Substitutions in a minibinder against an SRPBCC family protein

The starting design is a 74-residue minibinder that lays two helices against its target, an SRPBCC family protein from Chloroflexota, possibly a single domain of it.

Target sequence: MPYTVEVTKTFNYPYIDVYKSLYLSVEAMKGKILVHDPDNQRFEAQMDKKLYGKYLGDRSRLEISFDTESEEQTALLITAYPVNPIGQKLMFGARKGVIPRVLEALQTEMESRLEKE

Starting design: QPPPPPPPRSSRASRRRRRLRWALRAFERRMGRYERSDDRSADAKRELEVLLLFARNNPALMREYLRHRRRQQQ

Folding the sequences together gives this model.
């Protein structure tokens, strides 16, 4: 898929802490939580076209699964892609640089929250 | 590259039990922190709500938490 990004991000915290941090970070970024399934280690959200009040570009769909590597280490397997206003994946005409900025902001939001744990 | 095959069934059960123990320890720590803290701000309440939402979607965790809490108060 031409705009799809697949990344792994590892946090040195227990799964429940990482999950909570992700949930709260998505809310703080004005994302919409589409799937909340901690028992199956799945999470999906649609991130807004704006980031901290500034227009960024297309909305982004995040499909996230968790891999619990140890009691104190959790990996996020993130698949991200741009979507139109009704949530359909864009195959053409997506704006550049949106997803990297969304993922960077998400990392920062999550790290800030996890440092307080 | 395709993911590796799932491990044998007995290994899955063992991993599930271990992950439940890990989740229980972390959940107890976070619930205990909230109970001991006097912070009742909107942010603290939202964090508690998300913890409870996690547990609602993990009924084995909730059952073990309540069982452990009862034993610790005897």
């Amino acid at each position: 898929m031409p705009y799809t990004v697949e990344v792994t991000k590892t946090f040195n915290y227990p799964y429940i802490d990482v999950y909570k941090s992700l949930y709260l970070s998505v809310e703080a970024m004005k994302g919409k939580i589409l799937v909340h399934d901690p028992d199956n280690q799945r999470f999906e959200a649609q991130m807004d076209k704006k980031l901290y009040g500034k227009y960024l570009g297309d909305r982004s769909r995040l499909e996230i699964s968790f891999d619990t590597e140890s009691e104190e280490q959790t990996a996020l397997l993130i698949t991200a892609y741009p979507v139109n206003p009704i949530g359909q994946k864009l195959m053409f005409g997506a704006r550049k640089g949106v997803i990297p900025r969304v993922l960077e902001a998400l990392q920062t939001e999550m790290e800030s929250r996890l440092e307080k744990e | 590259q395709p993911p590796p095959p799932p491990p044998p069934r007995s290994s899955r059960a063992s991993r599930r039990r271990r992950r439940l123990r890990w989740a229980l320890r972390a959940f107890e720590r976070r619930m205990g922190r909230y109970e001991r803290s006097d912070d009742r701000s909107a942010d603290a309440k939202r964090e508690l709500e998300v913890l409870l939402l996690f547990a609602r979607n993990n009924p084995a965790l909730m059952r073990e938490y309540l069982r452990h809490r009862r034993r610790q108060q005897q």

The binder's second helix supplies most of the nonpolar contact. Its Val50, Leu51, Leu53 and Phe54 cover a patch that includes the target's Ile16, Tyr19, Lys20, Tyr23, Leu24, His36 and Pro38. At one end, binder Arg46 and Glu47 form salt bridges with target Glu27 and Lys20; at the other, binder Asn57 hydrogen-bonds to target His36. From the first helix, Phe27 touches target Ile16, Trp22 rests on the target loop from Thr68 to Glu71, and Arg25, Arg30 and Arg33 pair with acidic target side chains.

All structures and changes in binding described here are computed, and none has been checked by experiment. Each round alters the template, meaning the best design so far, and is judged against it.

1. Changing alanine 23 to glutamine is predicted to diminish binding greatly. The alanine, in the binder's first helix, has no steady contact with the target, and the variant cannot be placed with confidence. A longer, polar side chain may simply not fit there, but the contacts offer no explanation.

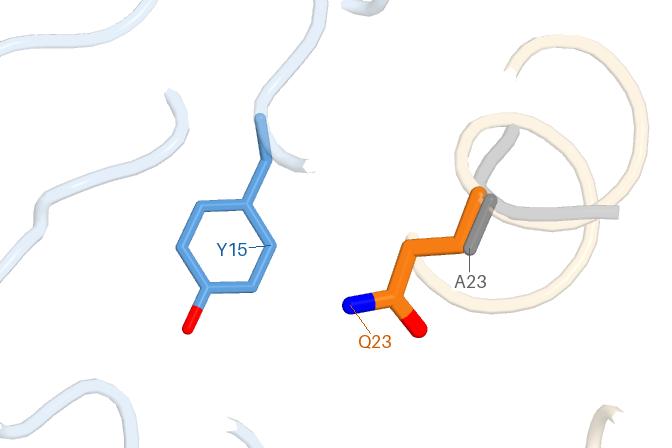
Alanine 23 to glutamine near target Tyr15, with the variant overlaid on the template's pose, the old side chain gray, the new one orange and target residues blue. Dashes in these pictures mark polar contacts in a single prediction; the text follows the consensus of the predictions, so the two can differ.

2. With leucine 51 to alanine, predicted affinity falls steeply. The leucine reaches from the second helix to target Ile16 and Lys20, whereas the alanine variant has no reliable docking position. A methyl group probably leaves too much of that surface uncovered.

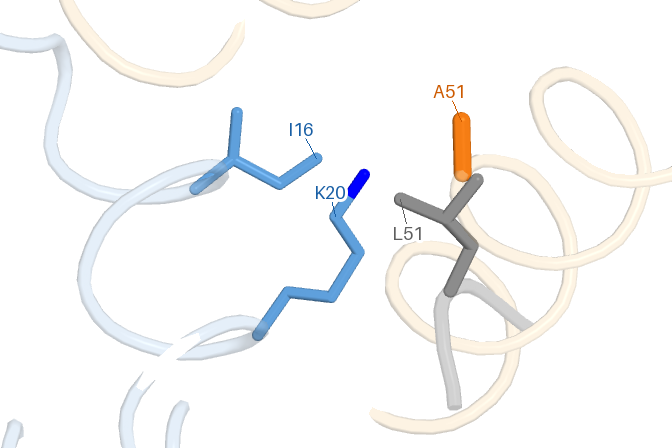
Leucine 51 to alanine, with target Ile16 and Lys20.

3. Arginine 25 to alanine and glutamate 47 to arginine are made together, and the modelled interface deteriorates badly. Two salt bridges disappear, from binder position 25 to target Glu71 and from position 47 to target Lys20. The new arginine only grazes Lys20 and Leu24, and its charge would be expected to repel the lysine. Binder Arg19 gains a bridge to target Asp67, and binder Asn58 and Pro59 reach target Asp39, without making up the difference. Either substitution could be the main cause.

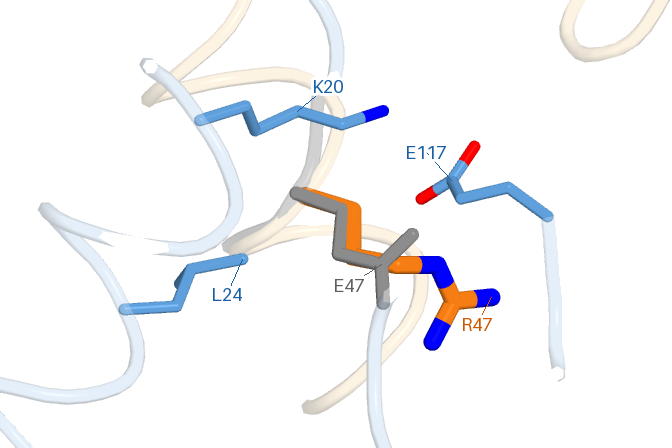
Glutamate 47 to arginine, with target Lys20, Leu24 and Glu117.

4. Substituting phenylalanine 27 to aspartate brings a large drop in predicted affinity. The first-helix ring lies against target Ile16 in the template, while the variant's position on the target is uncertain. A carboxylate is plausibly a poor neighbour for isoleucine, since it gives up water and finds no polar partner there.

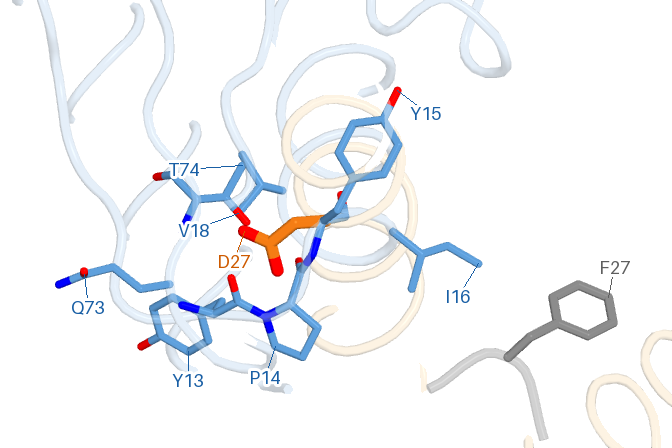
Phenylalanine 27 to aspartate, overlaid on the template's pose, with target residues including Pro14, Tyr15 and Ile16.

5. The modelled interface deteriorates sharply on changing phenylalanine 54 to tyrosine. This second-helix ring sits among target Tyr15, Ile16, Tyr19 and Pro38, and adding a hydroxyl leaves no trustworthy model of the complex. The site may lack either room for the extra atom or a hydrogen-bond partner for it.

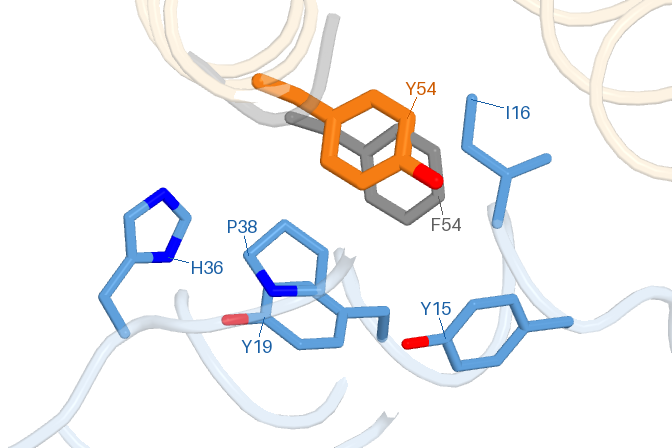
Phenylalanine 54 to tyrosine, overlaid on the template's pose, with target Tyr15, Ile16, Tyr19, His36 and Pro38.

6. Leucine 51 to arginine is predicted to diminish binding severely. Again, no dependable arrangement replaces the leucine's contacts with target Ile16 and Lys20. Arginine would put a positive charge beside that lysine, so length alone seems not to replace a compact hydrophobic group.

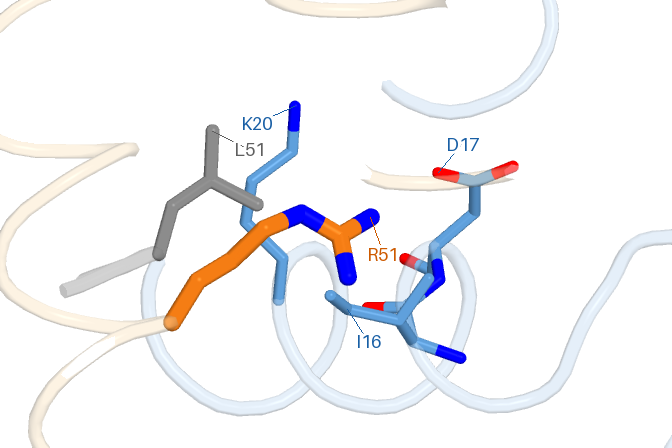
Leucine 51 to arginine, overlaid on the template's pose, with target Ile16, Asp17 and Lys20.

7. When leucine 53 to threonine is combined with asparagine 57 to valine, predicted affinity falls a long way. In the template, the leucine covers target Tyr23 and His36, and the asparagine hydrogen-bonds to His36 and touches Pro38. The variant cannot be docked convincingly. Threonine has less reach, valine's side chain cannot hydrogen-bond, and both are beta-branched and less suited to a helix, but their effects cannot be separated. The starting design remains the template.

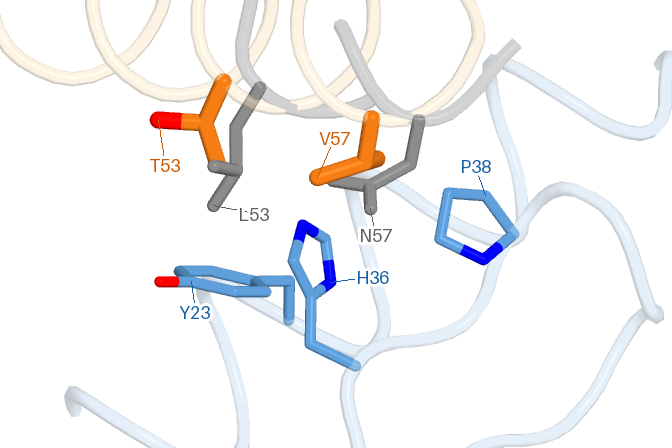
Leucine 53 to threonine and asparagine 57 to valine, with target Tyr23, His36 and Pro38.

8. Phenylalanine 54 to isoleucine is predicted to boost binding greatly. The isoleucine keeps target Tyr19 and Pro38, gives up Tyr15 and Ile16, and adds Lys20. The surroundings shift too: binder Ala23 and Ala26 now meet target Ile16 in place of Phe27 and Leu51, and binder Arg33 hydrogen-bonds to the backbone of target Lys116. Taken with the tyrosine result, this suggests a tight site where a smaller aliphatic group lets the first helix settle closer. This variant becomes the template.

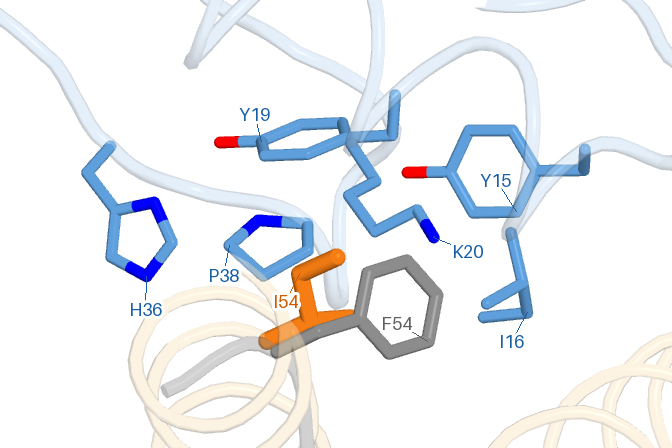
Phenylalanine 54 to isoleucine, with target Tyr15, Ile16, Tyr19, Lys20, His36 and Pro38.

9. On changing leucine 51 to phenylalanine, predicted affinity falls heavily. The leucine now touches only target Lys20, while the ring reaches Ile16 as well. Binder Arg29 gains a salt bridge to target Glu72, but binder Ala26 leaves Ile16 and Arg33 loses its backbone hydrogen bond. The ring may push the first helix away. With alanine and arginine also faring poorly, position 51 appears to need something close to leucine in both size and character.

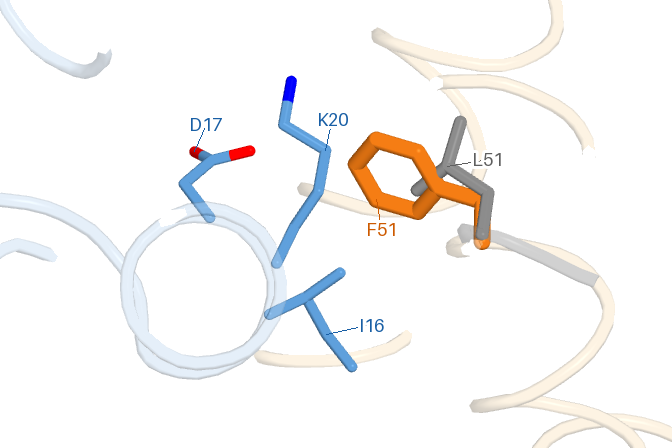
Leucine 51 to phenylalanine, with target Ile16, Asp17 and Lys20.

10. The modelled interface improves with arginine 30 to leucine. The first-helix arginine bridges to target Asp17 and Glu117, but also lies near the positive charge of target Lys20. Leucine instead rests against Asp17 and Lys20, and binder Arg29 takes over the bridge to Asp17. Binder Arg19 gains a hydrogen bond to target Thr68 and a bridge to Glu69. Binder Trp22, Ala26 and Arg33 lose contacts with target Thr68, Pro14 and the Lys116 backbone, respectively. Relieving the repulsion while a neighbour keeps Asp17 paired may explain the gain. Leu30 joins Ile54 in the template.

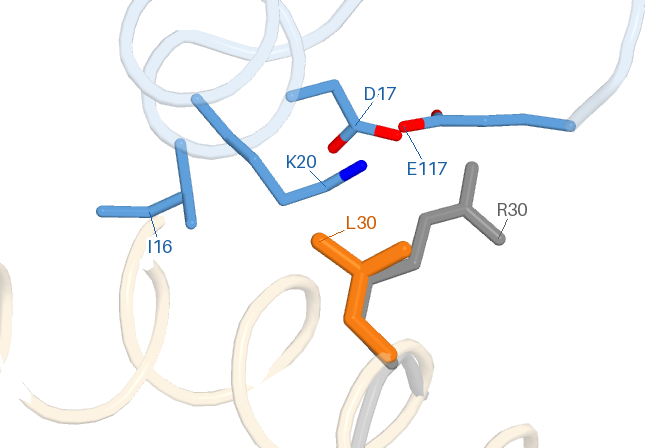
Arginine 30 to leucine, with target Ile16, Asp17, Lys20 and Glu117.

11. Arginine 15 to glutamate leaves predicted affinity essentially unchanged. This first-helix arginine only brushes target Glu69, and the glutamate makes no lasting contact. The bridge from binder Arg19 to Glu69 also goes, suggesting that this edge of the interface tolerates some change. The template keeps Arg15.

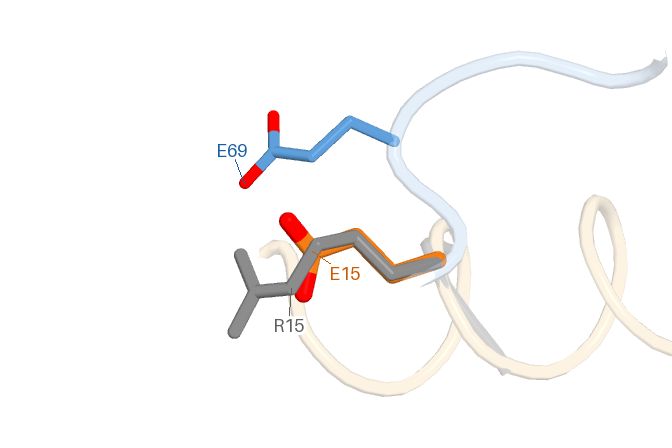
Arginine 15 to glutamate, with target Glu69.

12. The modelled interface holds about steady after arginine 18 to serine. Here too a faint contact between the first helix and target Glu69 disappears, and it seems to have contributed little. The substitution is not carried forward.

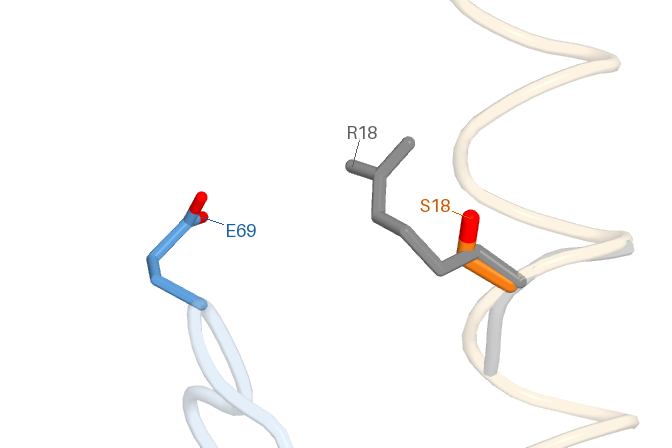
Arginine 18 to serine, with target Glu69.

13. Pairing arginine 46 to alanine with leucine 61 to tyrosine is predicted to diminish binding. Alanine gives up the salt bridge to target Glu27 and scarcely reaches Leu24. The tyrosine, in the binder's third helix, lies against target Ile16, which the leucine only skimmed. Among other shifts, binder Asn58 gains a hydrogen bond to target Asp39, but Asn57 leaves target His36, Arg19 loses its bridge to target Glu69, and Arg33 approaches the like charge of target Lys20. The missing Glu27 bridge is a plausible cause, though neither substitution is tested alone.

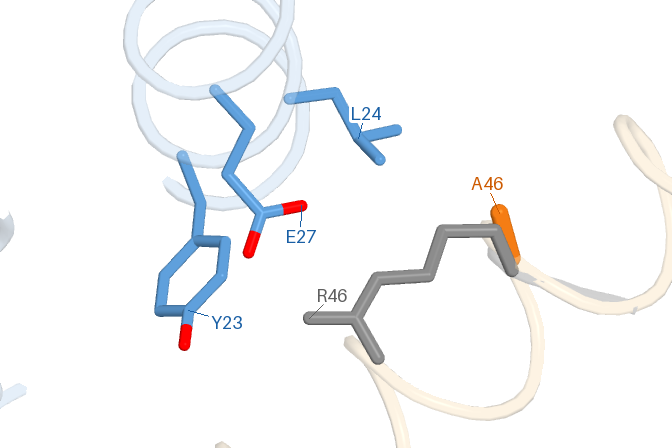
Arginine 46 to alanine, with target Tyr23, Leu24 and Glu27.

14. Predicted affinity falls sharply with arginine 29 to tyrosine. The salt bridge to target Asp17 gives way to a glancing contact with Glu117. Binder Leu30 leaves target Lys20 as Arg33 moves near it, and binder Arg19 loses its side-chain links to target Thr68 and Glu69. New contacts from binder Ala26 to target Pro14 and Leu53 to target His36 do not compensate. With Arg30 already gone, Arg29 is probably needed as the partner for Asp17.

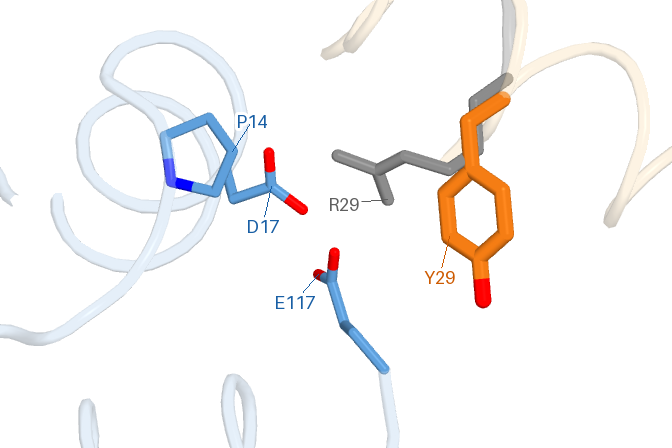
Arginine 29 to tyrosine, with target Pro14, Asp17 and Glu117.

15. With arginine 19 to tyrosine and leucine 61 to valine, the modelled interface deteriorates. The arginine's hydrogen bonds to target Thr68 and its bridge to Glu69 are exchanged for a ring contact with target Tyr15, and valine loses the leucine's slight touch on target Ile16. Binder Leu51 and Asn57 also stop resting on target Lys20 and His36, respectively. Losing the polar hold on the loop may matter, but position 61 could share the responsibility. The template is still the design from round 10.

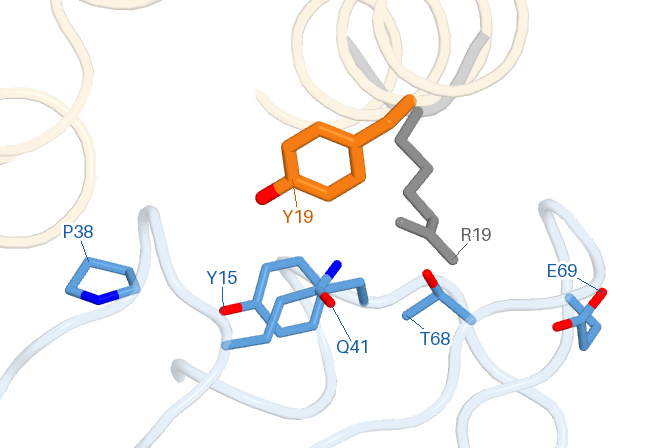
Arginine 19 to tyrosine, with target Tyr15, Pro38, Gln41, Thr68 and Glu69.

16. Asparagine 57 to glutamine and asparagine 58 to methionine are introduced together, and predicted affinity rises. At the end of the second helix, glutamine stays against target His36 and Pro38 but lacks the asparagine's hydrogen bond. In the following loop, Asn58 touches only target Asp39, whereas methionine also covers Ile16 and Pro38. The added nonpolar contact is a reasonable explanation, although the gain belongs to the pair. Both substitutions are kept.

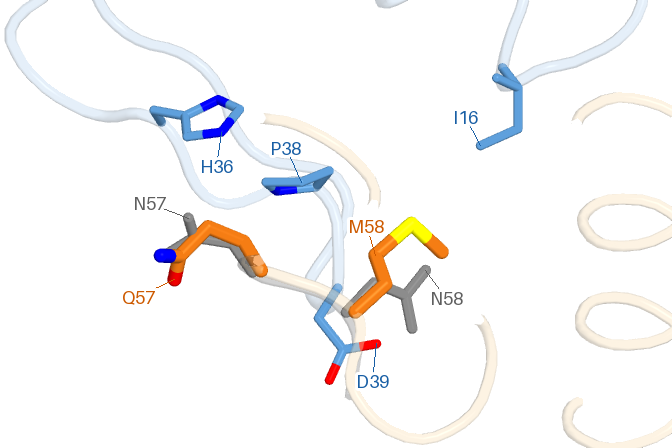
Asparagine 57 to glutamine and asparagine 58 to methionine, with target Ile16, His36, Pro38 and Asp39.

The design from round 16 is the best overall, carrying Leu30, Ile54, Gln57 and Met58. Its interface is modelled with confidence, and it is predicted to bind far better than the starting design.

Final design: QPPPPPPPRSSRASRRRRRLRWALRAFERLMGRYERSDDRSADAKRELEVLLLIARQMPALMREYLRHRRRQQQ

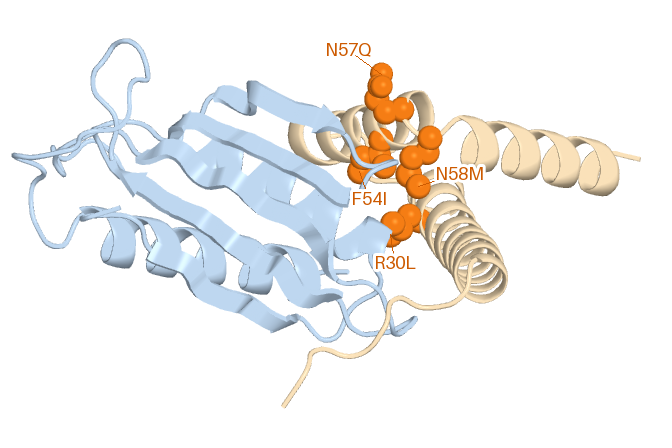
The final complex, with the target pale blue, the binder pale orange and the side chains that differ from the start shown as orange spheres.

For this target, the predictions favor a closely fitted aliphatic centre. Binder Val50, Leu51 and Ile54 cover target Tyr19, Lys20, Tyr23, Leu24 and Pro38, with Leu30 also against Lys20. Small Ala23 and Ala26 lie over target Ile16, and Gln57 with Met58 extends the contact across His36, Pro38 and Asp39. Binder Leu53 hydrogen-bonds to His36 through its backbone, and Trp22 rests on the target's Glu69 to Glu71 loop.

Around that centre, the models favor complementary charges: binder Arg29 for target Asp17 and, on less direct evidence from paired substitutions, Glu47 for Lys20, Arg46 for Glu27, Arg25 for Glu71 and Arg19 for Thr68 and Glu69. Binder positions 15 and 18 appear tolerant. The predictions argue against aromatic rings at 51 or 54, alanine at 51, glutamine at 23, aspartate at 27, leaving target Asp17 unpaired, and placing a positive charge close to target Lys20.